User: A tryptophan, one of several at this site, lies against a small alanine of a 65-residue minibinder. The target is a bacterial protein containing a prolyl 4-hydroxylase alpha subunit domain.

Target sequence: MSNAINMDAISAARMSDEPFPYALYDEAFHDTRPLIEGFPTEGFEWHSQRRILETLGKRGSDAWYQHSVATRALLELGEERPHRPEGLDDIWSAVAEDLTSAEYRERLTELTGHDVRKLKMQAHFWRFDEGAFFQPHVDKPHKMVTQLFYLTDQWSKDMGGCFRVLGSNDAEDVHAEIPPVPNNSIVLRRTDNAWHSVSPVPRGSGRSRTLLQVWFWDDNQ

Starting binder: GLTEDDKEYLAAAEKLLAEFEQELKEVQALPPMTPNYADNDAQEFMLKHGIAHVRRIIAGVRAKE

Predicted complex (target, then binder):
């Protein structure tokens, strides 16, 4: 099968150091359309945020907006041989094969300056429905390299759901606001000051912020 | 003061908070690097956010006392 991930685009990308190491690049997949069309619509685990809506209703204007996030595994932590998970489109087998390849790991190592070649990895689909957001945070110390592959459909800066690169734990200290443009990717190397957030997906938009997130775990952190 | 609807809502919110706090304790007790660790990590992250949010809801209702 042909590669789904555009490996050359990884090598052409550049890490910014300000305020922490991250890269933004486009054309992350050679052809994103079948991936968007094949993005799973079922089998998601809805997290505690949806339970707030179900239990407490929409009383108060903000309760609904914060709780529509779900995840679904593509690759569990440490899977060495990808296989198509039940209920996923066949295209995702090609992506899983790329993600577990030595080539992908070598190119990420070169890009980030952190050796991921032997680290355990996991990959999950994420879905942010209307009103969903993330507060400012820094990832756990051992989550050393994260890559976000955006699989949204026709998304502009004005539609919210943006990844916010922050200079501190202050939500207003925004150094960059990066919309989840289809086929764009963000790579982040964790530092103790790698503050980031996700701005709200507007209520009433009828849209979902959809992505594949890949994490590399370094137990020595 | 709190209406009867406020009291019922507050009781439901406090019950949900307690459930989230217990679930967070359980997830944090799991060994690292187990199968489905990414789901457990995402669950922990989302529980922390949910707890913070429910606490804000409770505080907002109690401000009417």
């Amino acid at each position: 099968m042909s590669n789904a991930i555009n490996m050359d685009a990884i090598s052409a990308a550049r890490m910014s150091d300000e305020p922490f190491p991250y890269a933004l690049y486009d054309e992350a997949f050679h052809d994103t359309r079948p991936l968007i069309e094949g993005f799973p619509t079922e089998g998601f685990e809805w997290h505690s945020q949806r339970r707030i809506l179900e239990t407490l209703g929409k009383r108060g204007s903000d309760a609904w907006y914060q709780h529509s996030v779900a995840t679904r595994a593509l690759l569990e932590l440490g899977e060495e041989r990808p296989h198509r998970p039940e209920g996923l489109d066949d295209i995702w087998s090609a992506v899983a094969e790329d993600l577990t390849s030595a080539e992908y790991r070598e190119r990420l190592t070169e890009l980030t300056g952190h050796d991921v070649r032997k680290l355990k990895m996991q990959a999950h689909f994420w879905r942010f429905d209307e009103g969903a957001f993330f507060q400012p945070h820094v990832d756990k110390p051992h989550k050393m390299v994260t890559q976000l592959f955006y699989l949204t459909d026709q998304w502009s800066k004005d539609m919210g759901g943006c990844f916010r690169v922050l200079g501190s734990n202050d939500a207003e200290d925004v150094h960059a606001e990066i919309p989840p443009v289809p086929n764009n990717s963000i790579v982040l190397r964790r530092t103790d000051n790698a503050w980031h957030s996700v701005s709200p997906v507007p209520r009433g938009s009828g849209r979902s912020r959809t992505l594949l997130q890949v994490w590399f775990w370094d137990d020595n952190q | 003061g709190l209406t009867e609807d406020d009291k019922e809502y507050l009781a439901a919110a406090e019950k949900l908070l307690a459930e989230f706090e217990q679930e967070l304790k359980e997830v944090q007790a799991l060994p690292p690097m187990t199968p489905n660790y990414a789901d457990n990590d995402a669950q922990e992250f989302m529980l922390k956010h949910g707890i913070a949010h429910v606490r804000r809801i409770i505080a907002g209702v109690r401000a009417k006392e």

What kind of evidence is there for comparing variants?

Model: All structures and binding outcomes here are computed, not measured.

User: The binder's Met46, in its second helix, rests against target His47, Gln49 and Val69. Is predicted binding worse after M46R?

Model: Yes, it is predicted to bind worse, so the starting design stays. No reliable complex emerges, but a charged arginine probably suits this partly nonpolar spot poorly.

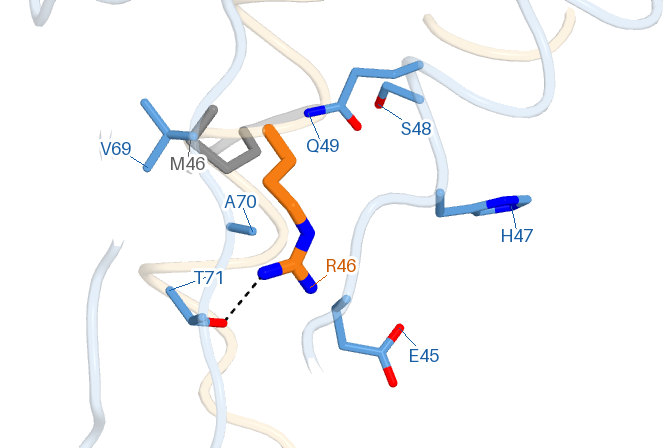
M46R, with the old side chain gray, the new one orange, and target residues including His47, Gln49 and Val69 blue. These views use one predicted model apiece and draw its polar contacts as dashes; only those that persist from model to model count as bonds in the text.

User: Binder Glu44, on the same helix, forms a salt bridge with target Lys140. How does E44K fare?

Model: It fares worse in the prediction and is dropped. Its placement is uncertain, though lysine would presumably turn attraction to Lys140 into repulsion.

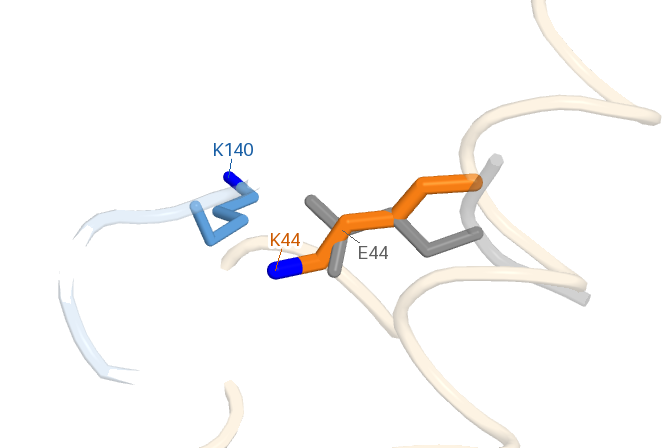
E44K beside target Lys140.

User: Binder Ala13, in the first helix, touches target Leu56, while Met33, in the binder's loop, touches target Leu77, Lys120 and Asp219. True or false: A13Q with M33R leaves predicted binding about equal?

Model: False; the pair is predicted to bind worse and is set aside. There is no dependable structure. Either polar replacement could spoil a nonpolar contact, and this round cannot separate them.

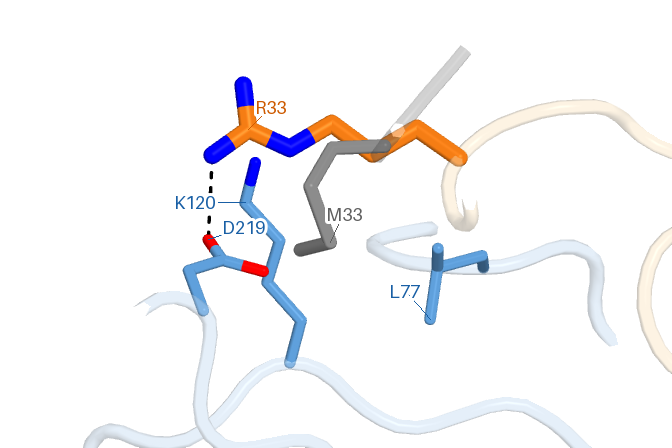
M33R with target Leu77, Lys120 and Asp219.

User: In the binder's second helix, Ala38 sits against target His124 and Trp215, and Arg56 grazes target Gln135. Is modelled binding worse with A38Y and R56H?

Model: No, it is modelled as about the same, and neither is kept. Tyr38 meets target Leu77 and Trp217 and hydrogen-bonds to Asp219, while binder His56 makes no lasting contact. Binder Met33 loses Leu77, so gains and losses may cancel.

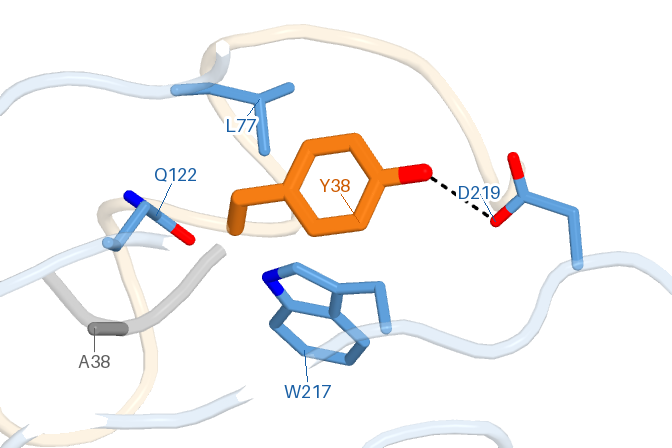
A38Y near target Leu77, Trp217 and Asp219, with the old binder laid onto the new pose.

User: Binder Phe45, also in the second helix, leans on target loop residues Phe134 and His137. How does F45L compare?

Model: It fares about equally in the prediction, so Phe45 stays. Leucine keeps the same partners, suggesting that an aromatic ring is unnecessary. Binder Asp39 also gains contact with target His47.

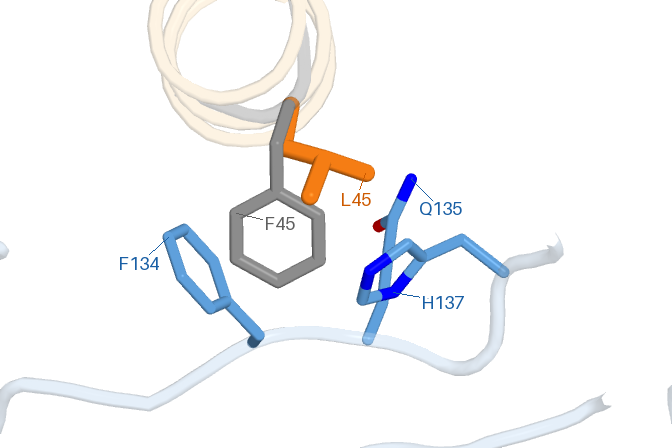
F45L near target Phe134, Gln135 and His137, with the old binder laid onto the new pose.

User: M33W replaces the binder methionine lying against target Leu77, Lys120 and Asp219. Is it true that predicted binding stays about level?

Model: True, the computed result is about equal, and Met33 remains. Tryptophan only brushes those residues, and binder His49 loses its hydrogen bond to target Gln135. The extra bulk seems to add nothing useful.

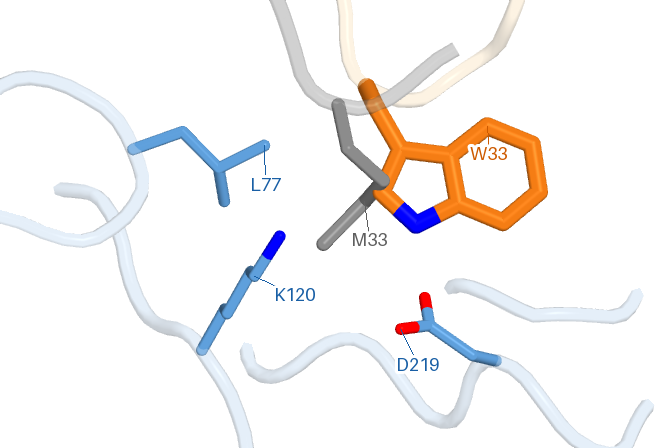
M33W with target Leu77, Lys120 and Asp219.

User: That His49, in the second helix, touches target Gln135 and hydrogen-bonds to its backbone. Is H49Q expected to bind worse?

Model: No, it is expected to bind better, and it becomes the best design so far. The binder's new glutamine hydrogen-bonds to the backbones of target Phe133 and Gln135 and nestles against both, plus Phe134. Its flexible amide probably matches this loop better than a rigid ring does. Elsewhere, binder Tyr9 and His53 gain hydrogen bonds to the target's Gly60 backbone, and binder Pro32 reaches target His142.

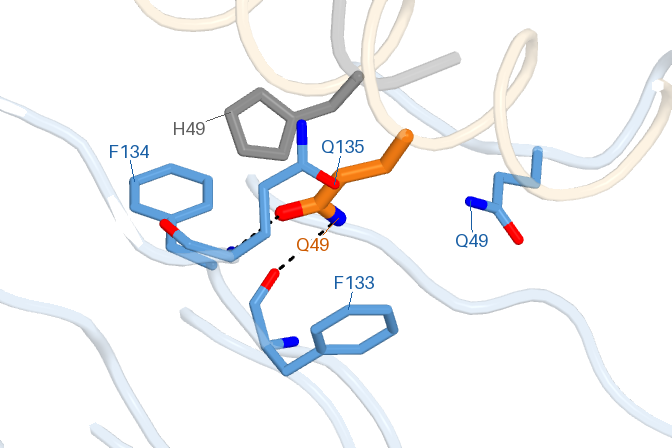
H49Q with the target's Gln49, Phe133, Phe134 and Gln135.

User: Binder Asp6, in the first helix, makes a salt bridge with target Arg59. How does adding D6K compare with the best design so far?

Model: It is predicted to fare about equally and is not retained. Lys6 finds no stable partner. Binder Tyr9 shifts a hydrogen bond from the backbone of target Arg59 to that of Leu56, and binder His53 loses its bond to target Gly60. The salt bridge apparently contributes little.

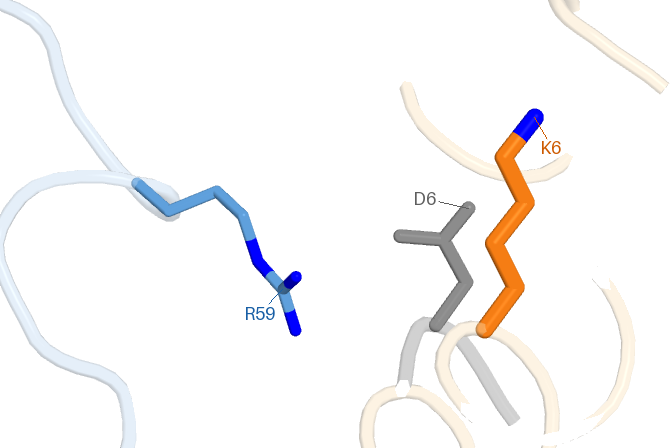
D6K beside target Arg59.

User: F45M changes the binder phenylalanine resting on target Phe134 and His137. True or false: predicted binding is about equal?

Model: False; it is predicted to bind better, so F45M joins H49Q. Met45 keeps those neighbours and adds target Gln135. Since leucine brings no gain, the likely advantage is a flexible, unbranched chain that can follow the loop.

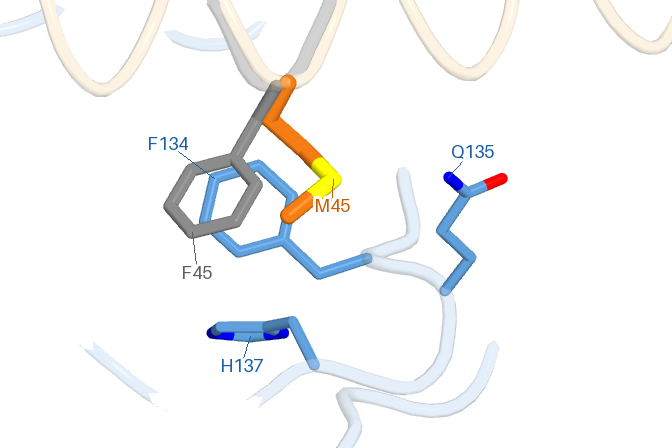
F45M with target Phe134, Gln135 and His137.

User: Binder Gln43, in the second helix, only skims target His47. Does Q43H worsen computed binding?

Model: No, computed binding is about the same, and Gln43 stays. Histidine makes similarly faint contact, suggesting a peripheral position. Binder Pro32 gains target Trp217, while binder Ala38 loses target Trp215.

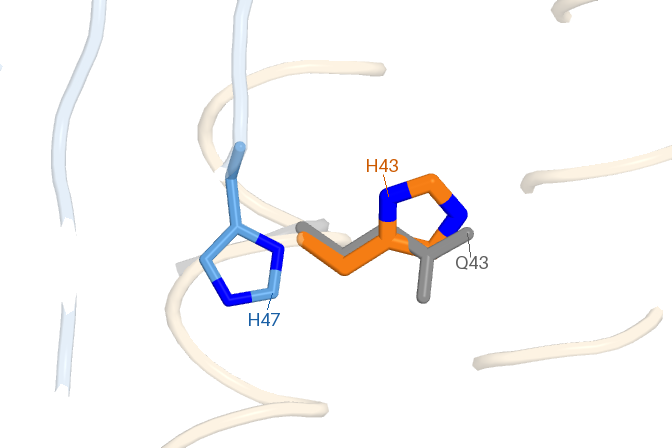
Q43H beside target His47.

User: Binder Glu44 pairs with target Lys140, and binder Met46 now touches target His47, His67 and Val69. How do E44Y and M46H fare together?

Model: They fare far worse in the prediction, and both are discarded. The binder cannot be placed with confidence. Losing a salt bridge along with methionine's fit is a plausible cause, consistent with the earlier rounds at these positions, but each mutation's share is unknown.

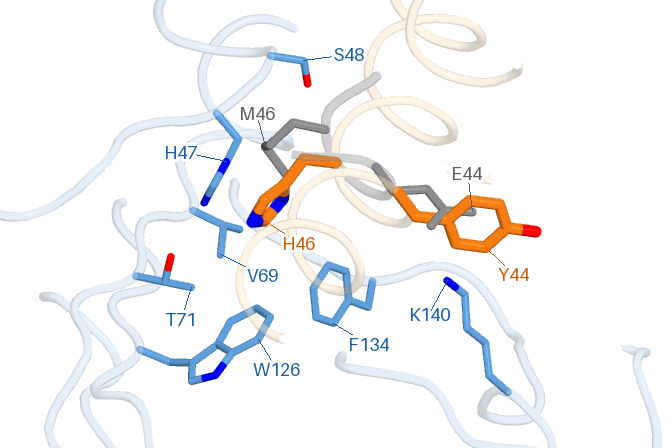
E44Y and M46H among target residues including His47, Val69, Trp126 and Lys140.

User: Binder Tyr37, early in the second helix, contacts target Lys140, Trp215 and Trp217, and binder Met45 contacts target Phe134, Gln135 and His137. True or false: Y37P with M45F leaves modelled binding about equal?

Model: False; modelled binding is far worse, and neither is kept. Pro37 meets target Leu77, Gln122 and Trp215, while Phe45 lacks the Gln135 contact. Binder Thr34 loses its backbone hydrogen bond to target Gln122, although binder Pro32 gains Trp217 and binder Asp41 pairs with Lys140. Undoing F45M probably costs something, and proline may distort the neighbouring binder loop, but its effect is not isolated.

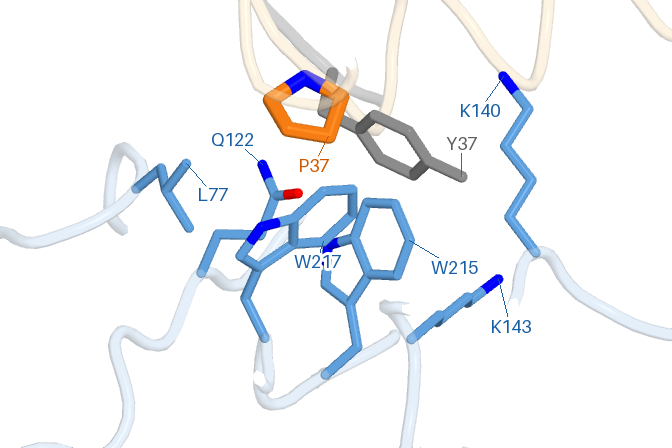
Y37P among target residues including Leu77, Gln122, Trp215 and Trp217.

User: Y37V alone removes the same tyrosine from target Lys140, Trp215 and Trp217. Is it predicted to bind worse?

Model: No, it is predicted to bind about the same, so Tyr37 stays. Valine retains only Trp215. Binder Asp41 gains a salt bridge with Lys140, while binder His53 and Ile57 lose contacts with target Gly60. The large ring appears dispensable.

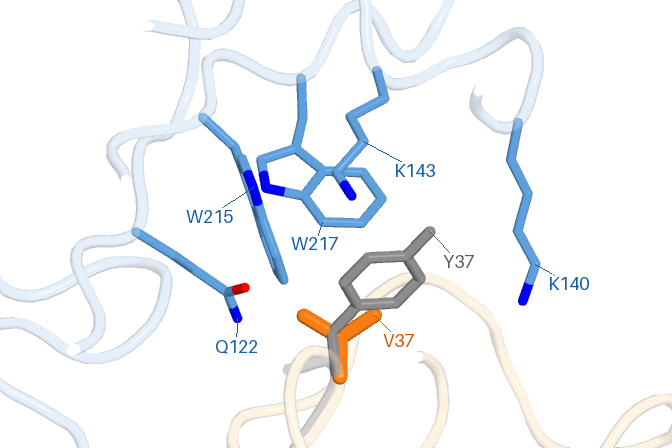
Y37V among target residues including Lys140, Trp215 and Trp217.

User: Binder Glu19, in the first helix, forms a salt bridge with target Arg51. How does E19S fare?

Model: About equally, by prediction, and it is not carried forward. Serine scarcely reaches Arg51. Binder Glu23 also pairs with that arginine, which may cushion the loss.

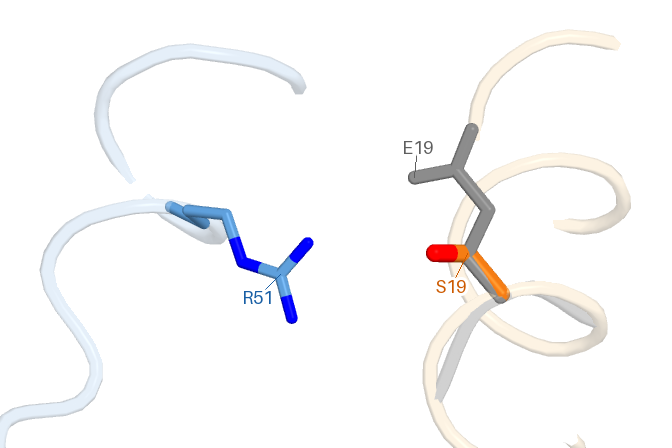
E19S beside target Arg51.

User: Binder Tyr37 still touches target Lys140, Trp215 and Trp217, while nearby binder Asp39 lies against target Glu45 and hydrogen-bonds to Thr71. True or false: Y37A with D39S leaves predicted binding about equal?

Model: False; the variant is predicted to bind better, and both mutations are kept. Ala37 touches Trp215, and Ser39 hydrogen-bonds to target Glu45 and His47, also bonding to His47 through its backbone. Binder Pro32, Met33 and Ala38 gain target Trp217, Gln122 and Trp126 respectively, while binder Tyr9 and His53 lose their bonds to target Gly60. Serine may relieve repulsion between neighbouring acids, though neither mutation can be credited alone.

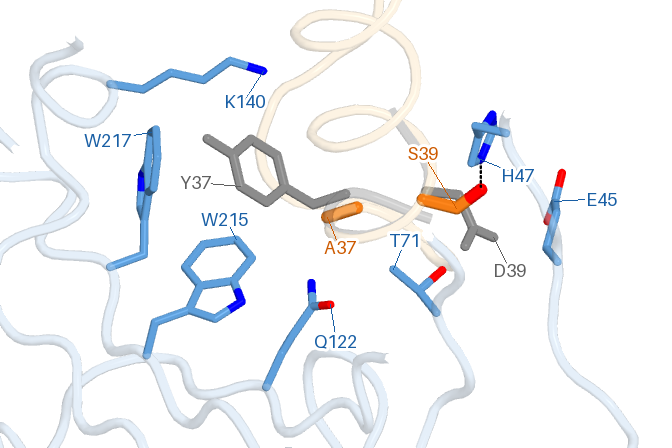
Y37A and D39S among target residues including Glu45, His47, Thr71 and Trp215.

User: Which design ranks highest overall?

Model: The one carrying Y37A, D39S, F45M and H49Q. It is predicted to bind far better than the start, with a confidently modelled interface.

Final sequence: GLTEDDKEYLAAAEKLLAEFEQELKEVQALPPMTPNAASNDAQEMMLKQGIAHVRRIIAGVRAKE

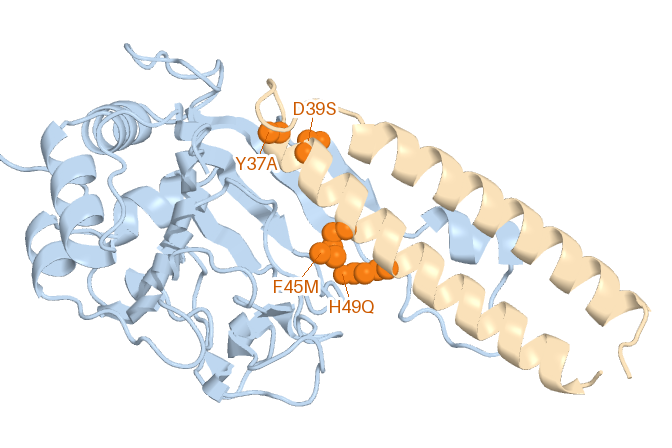
The whole final complex, with the target pale blue, the binder pale orange and side chains that differ from the start as orange spheres.

User: What does this target want from a binder?

Model: The predictions favor an interface built around the binder's second helix. Flexible Met45 follows target Phe134, Gln135 and His137, the amide of binder Gln49 bonds to that loop's backbone, and binder Met46 fits beside target His47 and Val69. Acidic Asp41 and Glu44 on the binder face target Lys140, with Asp41 also reaching Lys143. Small Ala37 and Ser39 are favored as a pair, next to target Trp215 and Glu45 respectively.

In the binder's loop, Met33 covers target Leu77, Trp215 and Trp217. The first helix lays Tyr9, Ala13, Leu16 and Phe20 along the nonpolar patch around target Ile52 and Leu56, while its salt bridges from positions 6 and 19 each appear expendable.

The predictions argue against positive charge at binder position 44 or 46, and against the combinations A13Q with M33R, E44Y with M46H, and Y37P with M45F. The variants with larger aromatic side chains at 33 or 38 bring no predicted gain.